# A nanobody against a chalcone isomerase domain-containing protein

The surface this nanobody covers combines a phenylalanine-rich turn between strands, an acidic helix and a neighbouring hydrophobic patch. It belongs to a chalcone isomerase domain-containing protein from Pseudomonadota.

Target sequence: MIASRWLWLVLLLSGSAFADWREALPDSRVVGSGDFSVFGFRIYSARLWSPAKPFVADAPMALELTYHRDIDREDLVDASIDEIQRISGSAVSDQQLSVWRQQMQQSFVDVQPGMKITGVYLPGREARFYVGPKLQHVVQDSEFAKAFFSIWLDPKTRNPDLREQLLGK

Starting nanobody: QLQLVESGGGLVQAGGSMRLSCAASGFRRLTATGWHRQAPGKQRELVAKILGDTTEYDDSVKGRFTISRDNTKNTVYLQMNSLKVEDTAVYYCAAAGSYFAGSDKYWGQGTQVTVSS

Here is the predicted structure of the unmutated complex.
């Protein structure tokens, strides 16, 4: 008669509780914040985080957008491509924009009021995208990462007031 | 090429009704859109604006004007009822070109509305 051994149930407290964007950028502080509106309708609130002291343009950062409207994923991708293309001009080929579109299609989701999408910029390496606390996609392309965050932070941004607010100015 | 074209203006008696249309071309879809007006010698002022299901009106037109849009036709409308002589103005359609473009507005060329007493 052999006694049955205990089945060891490992209660895996999911590592997903630790998948927040803050793991990529420990000790981050708010650099600045602002709202984006169109015709006075709020679209999203933005908060820029960084561990850098002082913040500099090519520092590691997280841009946390809290949406206030329903927006389809494809509209988010289209708007991002349009701004990257405008800011970067001929420095980015149509072929590269097609690759970046595919990456953003994996990075974004349809948003509803209260939802967050956070982009993490790791200079010279990659961009990471989070939907709430969940890592959604990593774009391992340093040129994309730089171009994507230029939408808000390049001097040629369409929203210079938001840029100044994000930079804490 | 992004374009906004207004139509439907003209002469109308006080107390009458009129419907303006704004056809948008070259936009993937309309985002925030609205109607503004400019009376002779005055600044252009907001009349009505719409984003999704949310509408907003200037106090002077509430209850008389209705903004609506048909996304299948990329067209925004302004239904104007109980018209007053003070509603006489050039009416302009406006739209945002992207979700990032608070300062990047597109304007139509305008349509004249004249309300006679």
């Amino acid at each position: 008669m052999i006694a049955s051994r205990w089945l060891w149930l490992v209660l895996l407290l999911s590592g997903s509780a630790f998948a927040d964007w803050r793991e990529a950028l420990p000790d981050s502080r708010v650099v600045g914040s602002g709202d984006f509106s169109v015709f006075g309708f709020r679209i999203y609130s933005a908060r820029l985080w960084s561990p850098a002291k002082p913040f500099v343009a090519d520092a590691p950062m997280a841009l946390e957008l809290t949406y206030h409207r329903d927006i389809d994923r494809e509209d988010l991708v289209d708007a991002s491509i349009d701004e990257i293309q405008r800011i970067s001009g001929s420095a980015v080929s149509d072929q590269q924009l097609s690759v970046w579109r595919q990456q953003m299609q994996q990075s974004f989701v349809d948003v509803q009021p209260g939802m967050k999408i956070t982009g993490v910029y790791l200079p010279g390496r990659e961009a990471r995208f989070y939907v709430g606390p969940k890592l959604q996609h990593v774009v391992q392309d340093s040129e994309f990462a730089k171009a994507f965050f230029s939408i808000w932070l390049d001097p040629k941004t369409r929203n210079p007031d938001l840029r100044e607010q994000l930079l804490g100015k | 090429q992004l374009q906004l074209v207004e139509s439907g203006g003209g002469l109308v008696q006080a107390g009458g009704s009129m419907r303006l249309s704004c056809a948008a071309s070259g936009f993937r879809r309309l985002t925030a859109t609205g109607w503004h007006r400019q009376a002779p010698g005055k600044q252009r002022e907001l009349v009505a604006k719409i984003l999704g299901d949310t509408t907003e009106y200037d106090d002077s037109v509430k209850g008389r004007f209705t903004i609506s849009r048909d996304n299948t036709k990329n067209t925004v409308y302004l239904q104007m009822n109980s018209l007053k002589v003070e509603d006489t103005a050039v009416y302009y359609c406006a739209a945002a070109g992207s979700y990032f473009a608070g300062s990047d507005k597109y304007w139509g060329q305008g349509t004249q509305v004249t309300v006679s007493s």

All structures and binding outcomes here come from prediction, not measurement. Numbering runs sequentially along each chain and follows no antibody scheme. Each design is built on, and compared with, the best so far, called the baseline.

## CDR3 and neighbouring CDR2

How does S103D change binding to the target? It boosts predicted binding and enters the baseline. The binder's Ser103 only grazes target Arg158, and Asp103 has no steady partner. Longer-range attraction to the arginine may help, but direct contacts do not explain the gain.

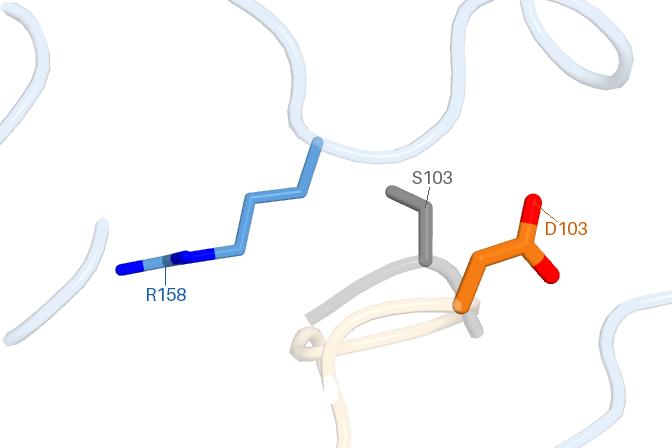
S103D near Arg158, with the old side chain gray, the new one orange and the target residue blue. In every panel, a dashed line is a polar contact in that particular model; some don't hold up in repeat predictions, and the text doesn't count them.

Does G102N make the nanobody less effective at binding? Yes, it is predicted to be less effective. Gly102 brushes target Phe36, Ser37, Val38 and Asn159, whereas Asn102 rests against Phe36. Its CDR3 neighbours gain contacts with target Tyr44 and Arg158, so the contacts leave the decline unexplained.

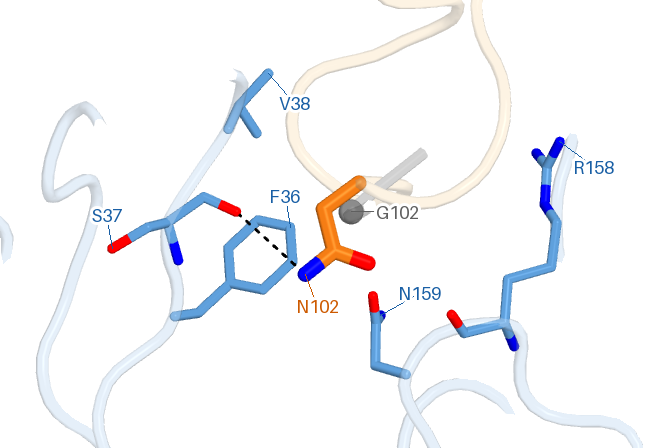
G102N among target Phe36, Ser37, Val38, Arg158 and Asn159.

True or false: G52Q with Y99W would boost affinity? True, predicted affinity goes up, and both mutations are kept. Gly52 has no steady contact, while Gln52 hydrogen-bonds to target Arg69 and the Asp70 backbone. Trp99 retains the tyrosine's contacts with target Ile71 and Asp75, and its larger ring reaches Ile43 and Arg69. Binder Phe100 also gains target Tyr44 and Leu76. Either mutation could be responsible.

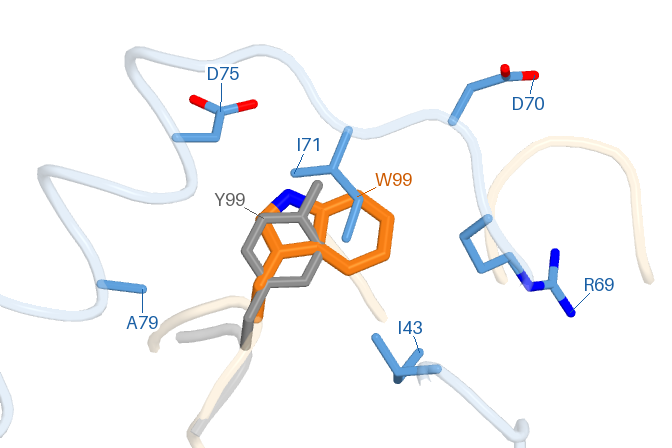
Y99W beside target Ile43, Arg69, Ile71 and Asp75.

## Around the target's aromatic turn and hydrophobic patch

Are A32V and A95G likely to reinforce the interaction? No, they are predicted to undermine it severely. Val32 meets target Val38, Phe39 and Phe41 just as alanine does, position 95 still skims Phe39, and binder Trp99 loses target Arg69. Crowding by valine or loop flexibility from glycine is plausible, but the two cannot be separated.

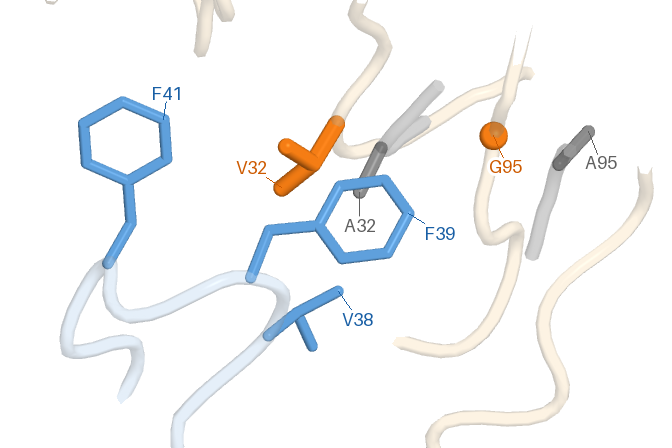
A32V and A95G near target Val38, Phe39 and Phe41.

What do Q52I, A96Y and G102L together do to binding? They sharply erode predicted binding. Ile52 cannot make glutamine's side-chain hydrogen bonds to target Arg69 and Asp70. In this baseline, Gly102 shares a backbone hydrogen bond with target Phe39, which Leu102 trades for contact with Val38. Tyr96 touches Val38 as well as Phe39. The added hydrophobic bulk seems a poor exchange for those bonds.

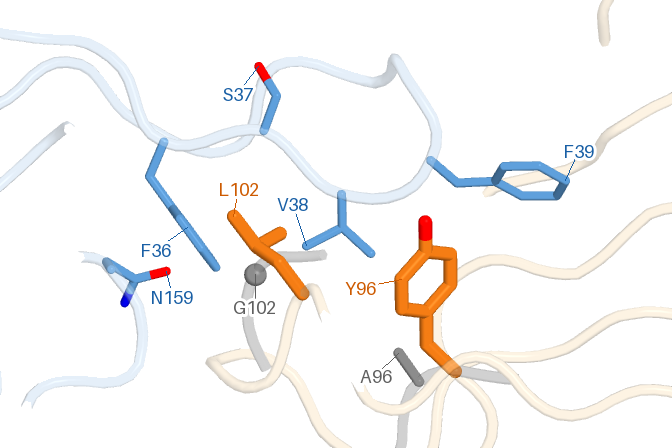
G102L and A96Y beside target Phe36, Val38 and Phe39.

Do S98Y and G102Y render the binder less effective? Yes, modelled binding is weaker. Ser98 lies against target Ala79, whereas Tyr98 only brushes Phe36 and Val38. Tyr102 swaps the backbone bond to target Phe39 for packing and a hydrogen bond with Arg158. Binder Arg29 also loses its salt bridge to target Asp75, and these losses may outweigh the gains.

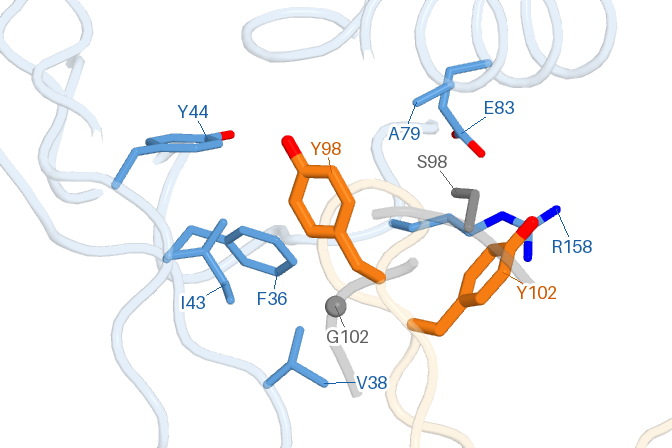
G102Y and S98Y with target Phe36, Val38, Ala79 and Arg158.

Is it true that F100I would raise affinity? No, predicted affinity stays about level, and the baseline stands. Phe100 contacts target Phe36, Tyr44, Leu76, Ala79, Ser80 and Glu83. The smaller Ile100 sits against Ala79 and Trp152 and hydrogen-bonds to Tyr44 through its backbone. An aromatic ring appears dispensable here.

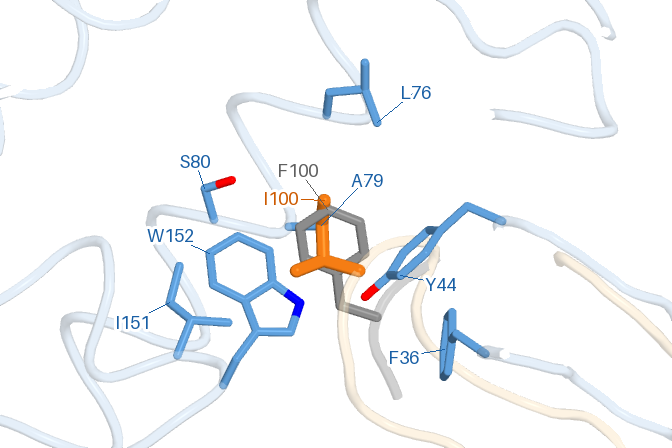
F100I among target Phe36, Tyr44, Leu76, Ala79 and Trp152.

Is A32M likely to strengthen the interaction? No, it is expected to weaken it greatly. Methionine touches the same target residues as alanine: Val38, Phe39 and Phe41. New polar contacts form elsewhere, but binder Arg28 loses its salt bridge to target Asp78, Gln52 its bond to Asp70, and Thr54 its contact with Phe41. This suggests that extra bulk at position 32 shifts the surrounding loops.

Before moving on from this mutation, note that it is considered again below alongside its structure.

How do A96M and G102W affect binding? They erode it in the prediction. Met96 adds target Val38 to alanine's contact with Phe39, while binder Ala32 loses Val38. Trp102 leans on target Arg158 and gives up glycine's backbone bond to Phe39. Enlarging both positions again seems to suit the turn poorly.

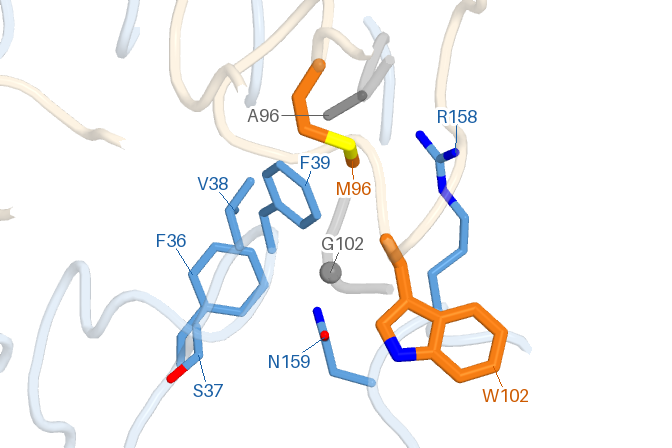
G102W and A96M near target Val38, Phe39 and Arg158.

And does A32M, on that same baseline, leave the binder less effective? Yes, predicted binding is far weaker, as described. With the valine design, it suggests that the target's turn leaves little room beyond alanine's methyl group.

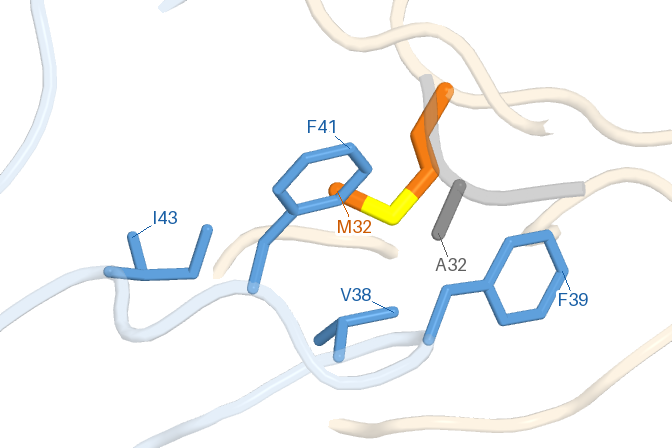
A32M against target Val38, Phe39, Phe41 and Ile43.

Do F100I, A101V and K105L make the nanobody less effective? No, it is predicted to bind more effectively, and all three join the baseline. Ala101 makes only glancing contacts, but Val101 settles against target Glu83, Ile151 and Trp152, with a backbone hydrogen bond to Asn159. Ile100 replaces phenylalanine's broad packing with target Ala79, Ile151, Trp152 and a backbone bond to Tyr44. Leu105, like lysine, meets target Phe39, now joined by framework His36 and Leu46. Since F100I alone is neutral, the gain probably needs at least one of its companions.

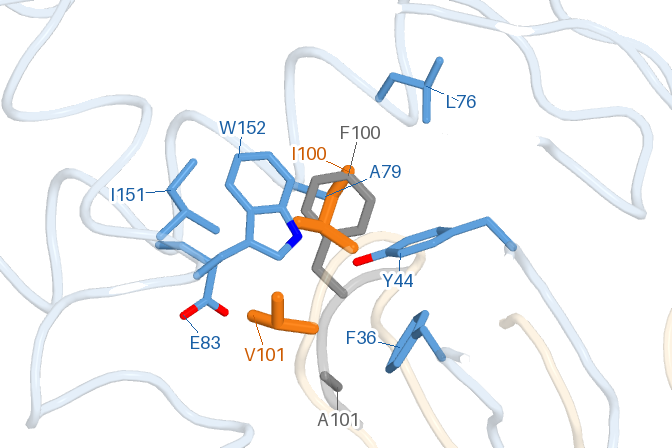
F100I and A101V among target Tyr44, Ala79, Glu83, Ile151 and Trp152.

## CDR1, CDR2 and the tip of CDR3

True or false: K49V, T54Q and I100W would increase affinity? False, computed affinity goes down. Val49 keeps lysine's packing with target Phe39 and Phe41 but loses its hydrogen bond to the Phe39 backbone. Gln54 bonds to target Arg69 and Asp70 but lacks threonine's Phe41 contact. Trp100 reaches further than isoleucine, to target Leu65, Tyr67 and Phe108, while binder Ala32 loses Phe39 and Phe41. Deeper packing may not repay a looser hold on the turn.

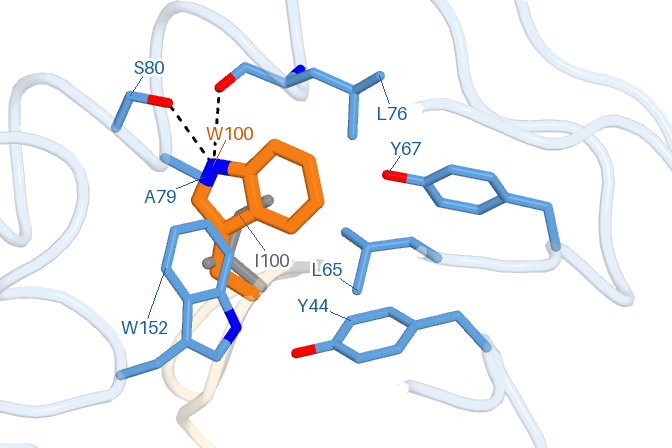
I100W among target Tyr44, Leu65, Tyr67, Leu76 and Trp152.

Should R28Q, T33V and L51V reinforce the interaction? No, the modelled interaction is much weaker. Neutral Gln28 forfeits arginine's salt bridge to target Asp82, although it removes a like charge near target Arg101. Val51 keeps target Phe41 but exchanges Arg69 for Phe39, and position 33 still only grazes Phe39. The lost charge pairing is a plausible cause, though it is not isolated.

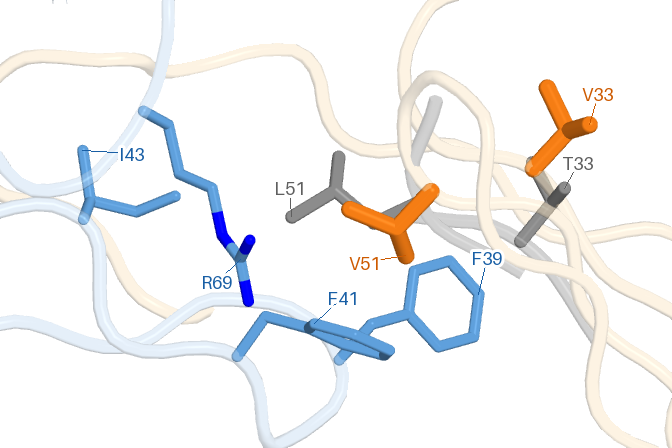
L51V and T33V near target Phe39, Phe41, Ile43 and Arg69.

What happens to binding with T33A and G102N? Predicted binding is about unchanged, so neither is adopted here. Ala33, like threonine, hardly reaches target Phe39. Asn102 turns glycine's light touch on target Arg158 into packing, and binder Ile100 gains target Leu76, without evident net benefit.

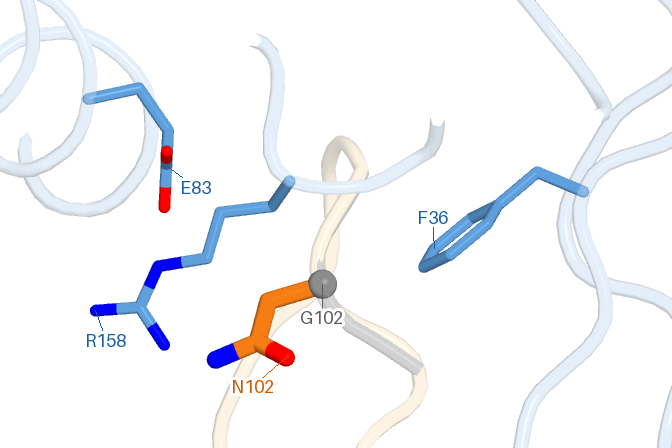
G102N beside target Phe36, Glu83 and Arg158.

Do T54S and V101P leave the binder less effective? Yes, far less effective in the prediction. Ser54 preserves threonine's contacts with target Phe41 and Arg69. Pro101 keeps target Ile151 and Trp152 but loses Glu83 and the bond to Asn159, while binder Ile100 loses its bond to target Tyr44. Proline lacks an amide hydrogen and restricts the backbone, making it the likelier cause.

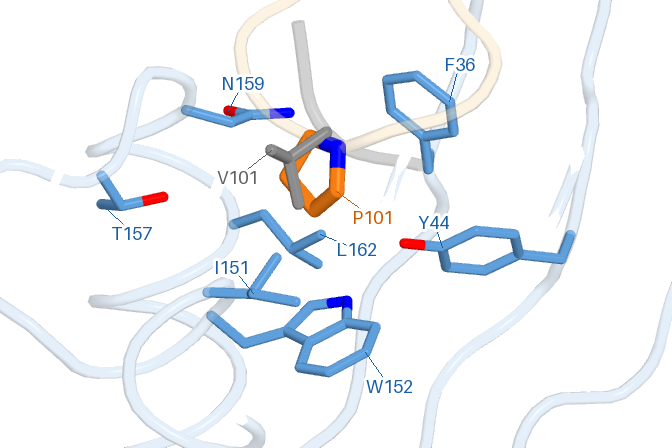
V101P among target Tyr44, Ile151, Trp152 and Asn159.

Is it true that A96G with G102N would boost affinity? Yes, predicted affinity rises, and both are kept. Ala96 rests on target Val38, whereas Gly96 merely brushes Val38 and Phe39. Asn102 again firms up contact with target Arg158, binder Glu56 gains target Phe41, and Ile100 gains Leu76. G102N brings no gain in its earlier settings, so Gly96 may help the loop settle, alone or with the asparagine.

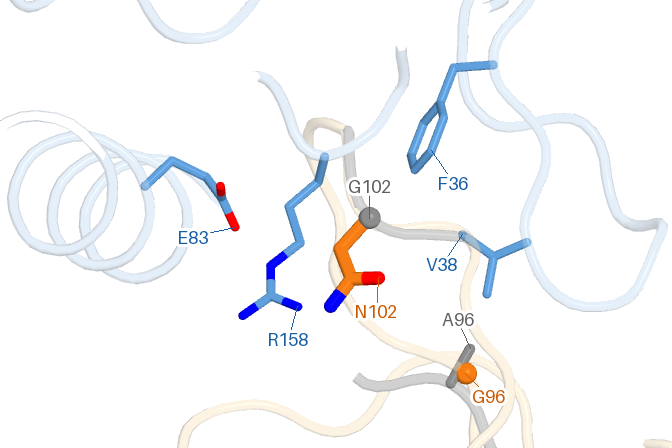
G102N and A96G near target Phe36, Val38, Glu83 and Arg158.

## The whole interface

This last design is the best overall, with a confidently modelled interface and far better predicted binding than the start. It carries G52Q, A96G, Y99W, F100I, A101V, G102N, S103D and K105L.

Final sequence: QLQLVESGGGLVQAGGSMRLSCAASGFRRLTATGWHRQAPGKQRELVAKILQDTTEYDDSVKGRFTISRDNTKNTVYLQMNSLKVEDTAVYYCAAGGSWIVNDDLYWGQGTQVTVSS

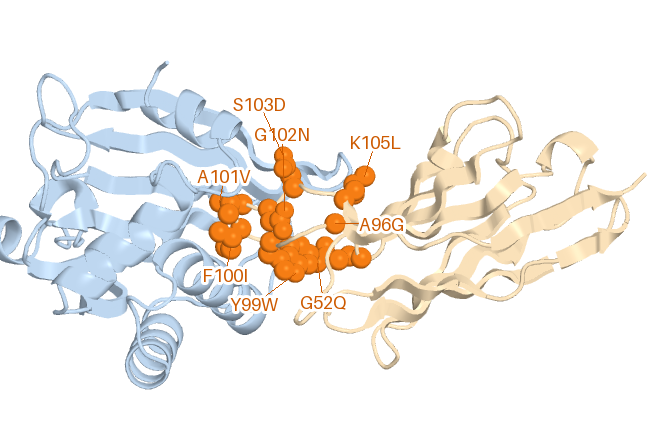
The final complex, with the target pale blue, the binder pale orange and side chains that differ from the start as orange spheres.

The predictions favor a hydrophobic CDR3 tip: Trp99 against target Ile43 and Ile71, with Ile100 and Val101 around Trp152 and their backbones bonded to Tyr44 and Asn159. Around target Phe39 and Phe41, they favor a binder with small Ala32, hydrogen-bonding Lys49 and nonpolar Leu51 and Leu105. Binder Gln52 and Thr54 supply hydrogen bonds to target Asp70 and Arg69, while Arg28 and Arg29 complement the acidic helix. Aspartate is preferred to serine at binder position 103, and Asn102 accompanies a gain only alongside Gly96.

They disfavor bulk at binder position 32. On the less certain evidence of combined mutations, they also disfavor large side chains at 96 and 102, proline at 101, and giving up the polar contacts of Arg28, Lys49 or Gln52.